The target is a SmpA/OmlA domain-containing lipoprotein from Oxalobacteraceae.

Target sequence: MINRRWLTIAALAALLLSGCATRAPEPGTSVAEARFDALVVPGRTTRAELLAAFGPTKTVRFDSGMEAWLYTTPAAGGRHTELVLLLGRDGIVTKMRKRPPYPTDPRGD

Starting antibody Fv, numbered sequentially along each chain: VH: QVQLVQSGAEVKKPGSSVKVSCKASGYTFTDYSINWVRQAPGQGLEWMGEINPSNGKTYYNEKFKAKATITADKSTSTAYMELSSLRSEDTAVYYCARSDGDPLKGFQYWGQGTTVTVSS VL: DIQMTQSPSSLSASVGDRVTITCRASQDIIFILNWYQQKPGKAPKLLIYYADDLESGVPSRFSGSGSGTDFTFTISSLQPEDIATYFCQQSPKRPYTFGGGTKVEIK

Here is the predicted structure of the unmutated complex.
Amino acid sequence: MINRRWLTIAALAALLLSGCATRAPEPGTSVAEARFDALVVPGRTTRAELLAAFGPTKTVRFDSGMEAWLYTTPAAGGRHTELVLLLGRDGIVTKMRKRPPYPTDPRGD
Amino acid sequence: QVQLVQSGAEVKKPGSSVKVSCKASGYTFTDYSINWVRQAPGQGLEWMGEINPSNGKTYYNEKFKAKATITADKSTSTAYMELSSLRSEDTAVYYCARSDGDPLKGFQYWGQGTTVTVSS
Amino acid sequence: DIQMTQSPSSLSASVGDRVTITCRASQDIIFILNWYQQKPGKAPKLLIYYADDLESGVPSRFSGSGSGTDFTFTISSLQPEDIATYFCQQSPKRPYTFGGGTKVEIK
């Protein structure tokens, strides 16, 4: 099990260091879905590649030491689809899933 | 090839204790945590806790924290769970289990289970 | 703790029927949900992880879906060897909790 609490701190620090006037979206950093789909290859894409391409984003740390990175992409009605990446303790994407925006389903959640 | 072989069935009186063993083979014991799961008769599965054998770090389900003590012996590649102050409600099958290195995928490897029966 | 509510608790179906089992988490678990099969007297066997990925060697008639809090397990065409109890399990947060199980029988 890998303790990755410092990744959350790094994400916040990166936002602050960018001096970005644009607040990070609550569910995560906005990215173009086509670019996301082209870059993200489960089993191959690394933490460093994600940072280089899309920048820091919202991170959820699991008790196991693995983590989820949550990017967003625009959806209908001014909402966002969450683009969820699961990263292993080695920093490699192991799974990618898309989540429909809130409020829920019957529309998504 | 990966195997978890547990100790045999136990019949115990209320107030006694029992120590269930889980012998690991087919892999490097210290590379993976051992988890303990109980199943009372007619009931579902409950995660009790885990141990990282490399450093002895344990995590417990709060429900079982006063009941169970989980240990590991690196020299014999064996994990143990001791249940204290046994009551009839502790009658269950107890499993040891291990992930494939990604614990979010759940448990790919299970012991055969140890039935502990607590009766007067 | 994250509660996992599984339904139905039991069902009977004919060989060849489509079987659907649901599992609801009390908190958002993204897609980190596993499904197990347990036959009488045996340890559980992992079938599905990450909600929809089949474990190696698992027949393709088994499938899973869902995200967030609502998850579904499907047997597309029930076979006699599928008589078992099925459990969901969340693994993002300790304690790693299981659903109450669904006993599947052949009619």

All structures and binding effects described here are computed predictions rather than measurements.

The first step mutates light-chain arginine 94 to asparagine, and predicted affinity decreases. In the parent, the best design so far, this CDR-L3 arginine lies against target Asp63 and hydrogen-bonds with it through backbone atoms. The variant cannot be placed reliably on the target. Asparagine, shorter and uncharged, is probably a poorer partner for this acidic loop.

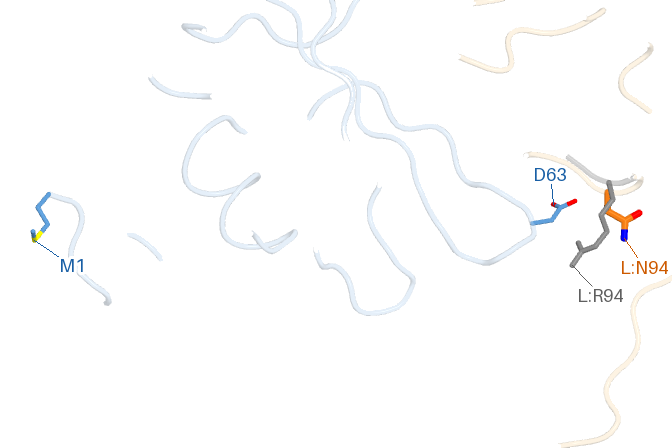
Light-chain arginine 94 to asparagine near target Asp63, with the old side chain in gray, the new one in orange and target residues in blue. Only one of the repeated predictions is pictured each time, with dashes for its possible hydrogen bonds; the text counts only contacts that most of the models share.

Still on the starting design, light-chain isoleucine 30 to methionine and lysine 93 to glutamate are together predicted to be neutral. Ile30, in CDR-L1, rests on target Phe62, whereas Met30 reaches target Ala68, Leu70 and Val84. Lys93 only grazes target Asp63, and Glu93 has no lasting partner. The binder shifts, gaining framework contacts with target Tyr102 but losing the hydrogen bond from light-chain Pro92 to target Asp63. Gains and losses may cancel, and the parent is kept.

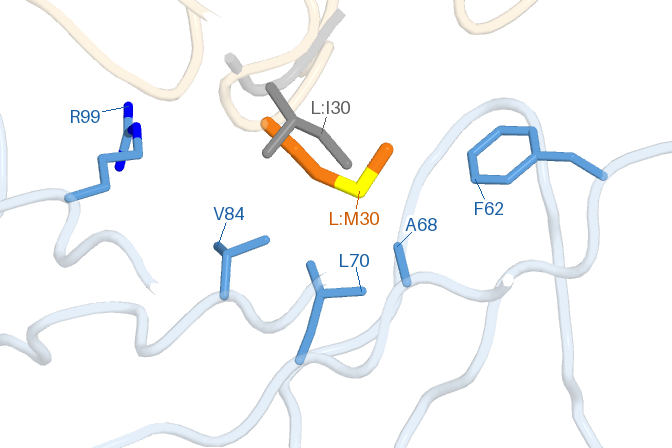
Light-chain isoleucine 30 to methionine, with target Phe62, Ala68, Leu70 and Val84.

With light-chain proline 92 to aspartate, the design ranks lower. The CDR-L3 proline sits against target Phe62 and shares a backbone hydrogen bond with target Asp63. Aspartate loses that bond and hardly reaches the ring, while light-chain Ile30 and Ile32 also leave it. A new salt bridge from light-chain Arg94 to target Asp63 seems insufficient to offset the lost hydrophobic cover.

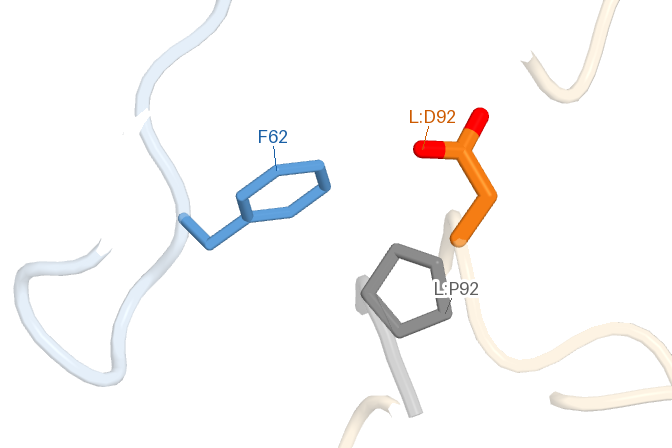
Light-chain proline 92 to aspartate beside target Phe62.

Light-chain phenylalanine 31 to serine is expected to hurt greatly. This CDR-L1 ring lies across the target's strands, touching Val84, Leu86, Lys95 and Arg97, and with serine no dependable binding arrangement emerges. A small polar group presumably cannot cover both the aliphatic residues and the long hydrocarbon stems of the basic ones.

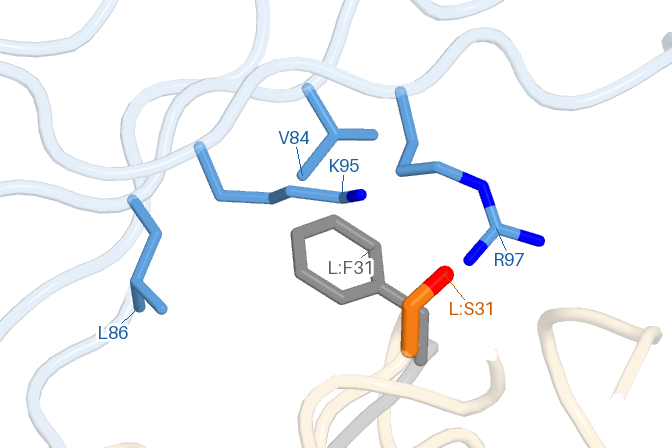
Light-chain phenylalanine 31 to serine, overlaid on the parent's pose, with target Val84, Leu86, Lys95 and Arg97.

The next step, light-chain tyrosine 50 to asparagine, makes the antibody less likely to bind, by the model. Tyr50, in CDR-L2, leans on target Leu86 and Lys95 and has a backbone hydrogen bond with target Arg97. The variant's placement is uncertain, but asparagine probably offers too little surface to replace the ring.

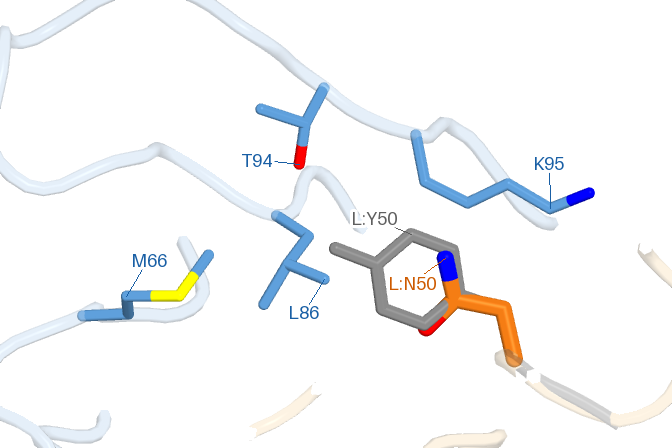
Light-chain tyrosine 50 to asparagine, overlaid on the parent's pose, with target Met66, Leu86, Thr94 and Lys95.

Heavy-chain proline 103 to arginine is predicted to be deleterious. The CDR-H3 proline nestles against Ser64 in a target loop, while the arginine variant has no well-defined position on the target. Lost loop rigidity or the added bulk and charge could be responsible.

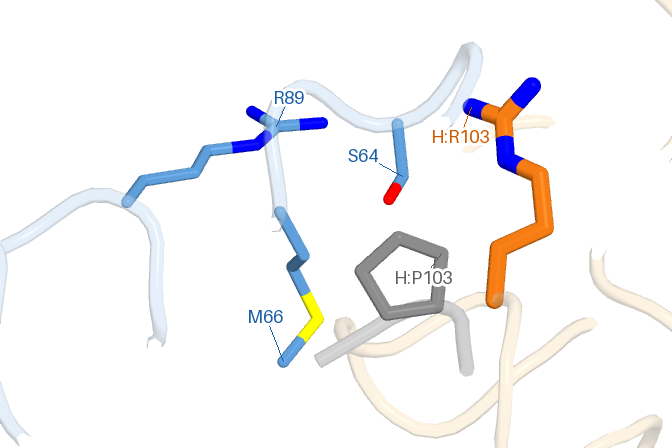
Heavy-chain proline 103 to arginine, with target Ser64, Met66 and Arg89.

When heavy-chain glycine 101 to glutamine is paired with light-chain phenylalanine 31 to aspartate, predicted affinity decreases sharply. The CDR-H3 glycine's backbone hydrogen-bonds to target Arg89 in the parent, and the variant yields no trustworthy complex. The mutations cannot be separated, although the serine result suggests that losing Phe31 could suffice, even with a replacement opposite in charge to target Lys95 and Arg97.

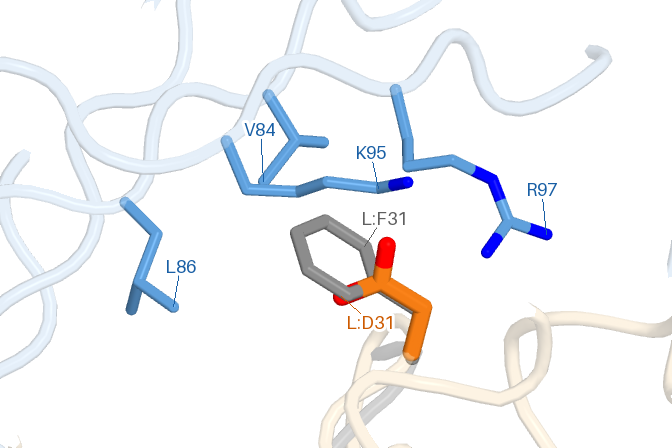
Light-chain phenylalanine 31 to aspartate, overlaid on the parent's pose, with target Val84, Leu86, Lys95 and Arg97.

The design ranks far lower with heavy-chain leucine 104 to phenylalanine. This CDR-H3 leucine fits among target Phe62, Met66 and Leu86, and the aromatic variant finds no convincing fit. Both side chains are hydrophobic, so the likely difficulty is the size and shape of the rigid ring.

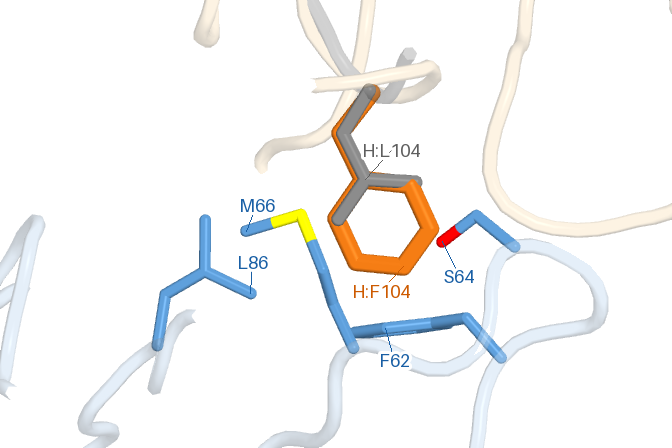
Heavy-chain leucine 104 to phenylalanine, overlaid on the parent's pose, with target Phe62, Ser64, Met66 and Leu86.

Heavy-chain aspartate 100 to glutamate leaves predicted affinity about the same. Neither residue engages the target consistently from this CDR-H3 position, so lengthening the side chain while keeping its charge plausibly matters little. The starting design remains the parent.

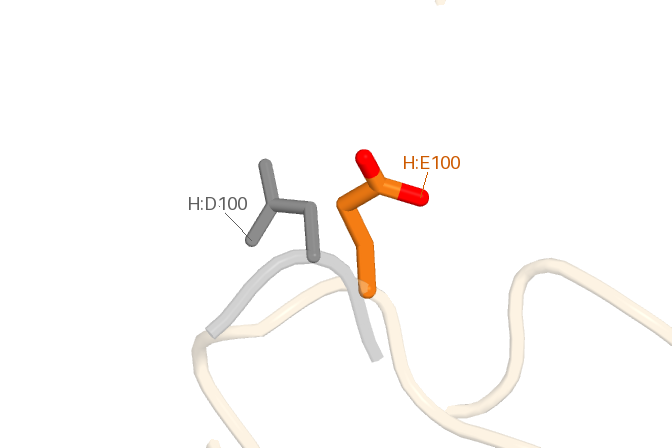
Heavy-chain aspartate 100 to glutamate, with no target residue close enough to draw.

Mutating light-chain isoleucine 30 to threonine makes the design much less likely to bind, by the model. The isoleucine touches target Phe62, and with threonine the complex is poorly defined. Threonine keeps the branching but is smaller and carries a hydroxyl. Since methionine was tolerated in an earlier pair, the position appears to need a sizeable nonpolar group.

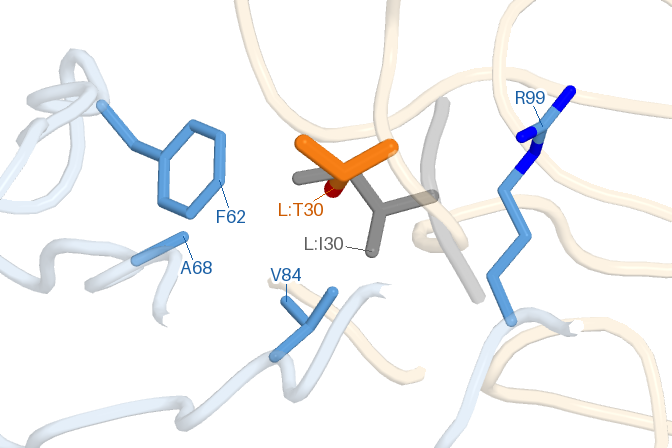
Light-chain isoleucine 30 to threonine, with target Phe62, Ala68, Val84 and Arg99.

Light-chain glutamate 55 to glutamine, combined with serine 91 to threonine in the same chain, is predicted to be beneficial. The former removes a charge in CDR-L2 and the latter adds a methyl group in CDR-L3. Neither position holds a steady contact with the target before or after, so contacts do not explain the gain, and neither mutation can be credited alone. Both pass into the new parent.

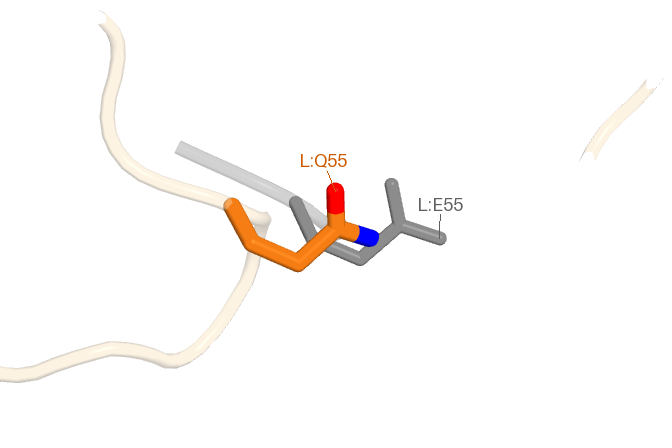
Light-chain glutamate 55 to glutamine, with no target residue close enough to draw.

On this background, light-chain isoleucine 30 to leucine increases predicted affinity. Ile30 here touches target Phe62 and Val84. Leucine keeps only Phe62, while heavy-chain Leu104 regains its contact with target Leu86. Moving the branch point preserves size and hydrophobicity and may let the neighboring loops settle better. Leu30 is carried forward.

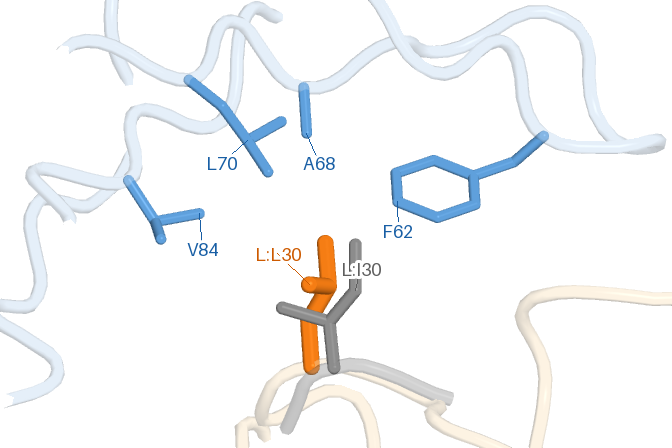
Light-chain isoleucine 30 to leucine, with target Phe62, Ala68, Leu70 and Val84.

Heavy-chain glycine 101 to histidine together with light-chain proline 92 to phenylalanine is expected to help. Gly101 has no persistent target contact in this parent, nor does histidine acquire one. Phe92 gives up proline's backbone hydrogen bond to target Asp63 but covers target Val60 as well as Phe62. Light-chain Leu30 moves from target Phe62 to Leu70 and Val84, and light-chain Ile32 loses its hold on target Phe62 and Leu86. Broader nonpolar cover is a plausible cause and fits aspartate's poor showing at position 92, although histidine may contribute. The double mutant becomes the parent.

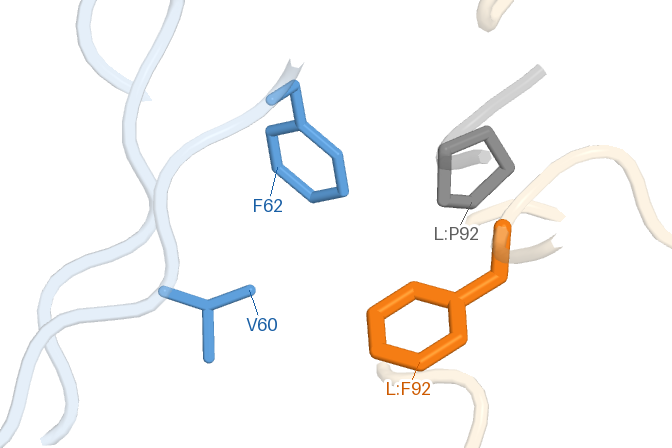
Light-chain proline 92 to phenylalanine, with target Val60 and Phe62.

A step combining heavy-chain aspartate 102 to glutamate with light-chain leucine 30 to arginine is predicted to be strongly deleterious. In the parent, Asp102 of CDR-H3 lies against target Met66, and Leu30 against target Leu70 and Val84. The variant cannot be positioned with confidence. A charge on that hydrophobic patch is the likelier cause, in keeping with the threonine result, but the glutamate is not tested alone.

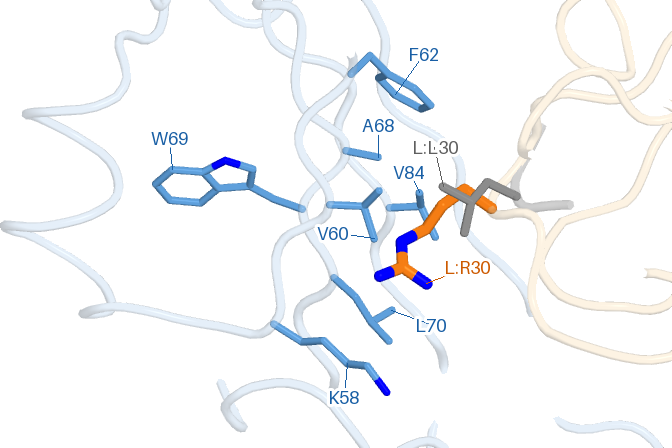
Light-chain leucine 30 to arginine, with target residues including Val60, Phe62, Leu70 and Val84.

Light-chain phenylalanine 31 to proline with light-chain aspartate 52 to asparagine ranks far below the parent. Proline still touches target Val84 and Arg97 but loses Leu86 and Lys95. In CDR-L2, Asp52 forms salt bridges with target Lys95 and Arg97, whereas asparagine keeps only a hydrogen bond to Arg97. Nonpolar cover and charge pairing diminish on the same patch, and either loss could account for the drop.

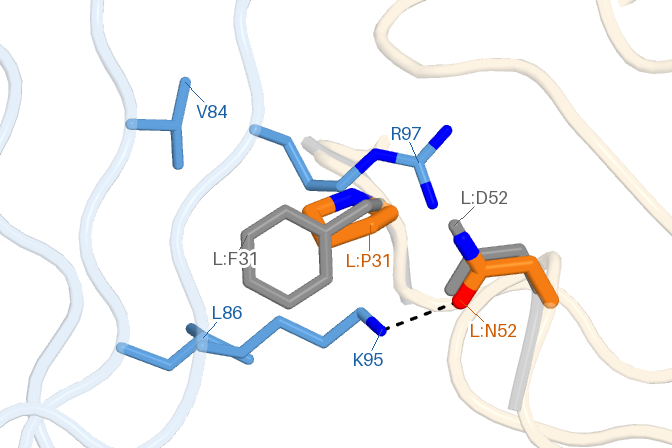
Light-chain phenylalanine 31 to proline and aspartate 52 to asparagine, with target Val84, Leu86, Lys95 and Arg97.

Heavy-chain leucine 104 to isoleucine is predicted to be neutral. Leu104 touches only target Phe62 in this parent. Isoleucine also reaches target Met66 and Leu86, but light-chain Leu30 loses target Leu70, which may offset the gain. The site seems to accept an aliphatic residue of equal size more readily than a ring. The parent is retained.

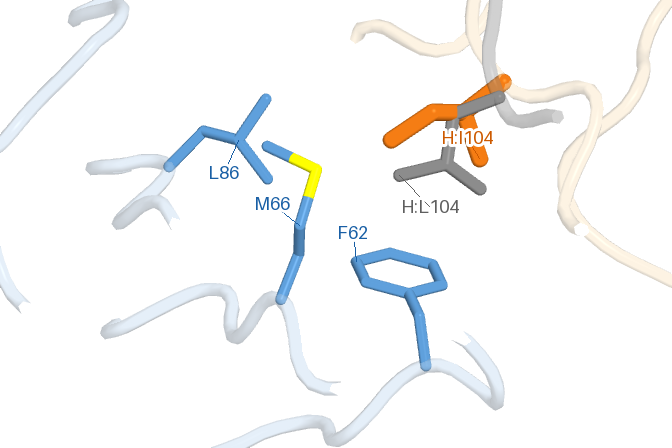
Heavy-chain leucine 104 to isoleucine, with target Phe62, Met66 and Leu86.

The best design overall carries heavy-chain His101 and light-chain Leu30, Gln55, Thr91 and Phe92. It ranks far higher than the starting design, and its interface is predicted with moderate confidence.

Final sequence: VH: QVQLVQSGAEVKKPGSSVKVSCKASGYTFTDYSINWVRQAPGQGLEWMGEINPSNGKTYYNEKFKAKATITADKSTSTAYMELSSLRSEDTAVYYCARSDHDPLKGFQYWGQGTTVTVSS VL: DIQMTQSPSSLSASVGDRVTITCRASQDILFILNWYQQKPGKAPKLLIYYADDLQSGVPSRFSGSGSGTDFTFTISSLQPEDIATYFCQQTFKRPYTFGGGTKVEIK

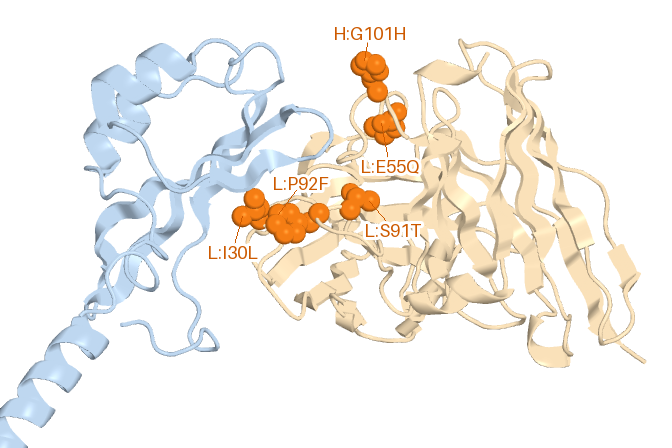
The final complex, with the target in pale blue, the binder in pale orange and the side chains that differ from the start as orange spheres.

Against this target, the predictions favor close-fitting nonpolar cover of the exposed strands. Light-chain position 31 is best served by phenylalanine, spanning target Val84, Leu86, Lys95 and Arg97, with light-chain Tyr50 alongside. Leucine is preferred at light-chain 30, over target Leu70 and Val84. Target Phe62 suits leucine or isoleucine at heavy-chain 104 and an aromatic ring at light-chain 92, though the latter is supported only as part of a pair. Around this core, the favored design sets light-chain Asp52 and Asp53 against the target's basic Lys95 and Arg97 patch, light-chain Arg94 against target Asp63, and heavy-chain Pro103 against target Ser64. The predictions disfavor small polar or charged residues at light-chain 30, 31, 50 and 92, asparagine at light-chain 94, arginine at heavy-chain 103 and phenylalanine at heavy-chain 104.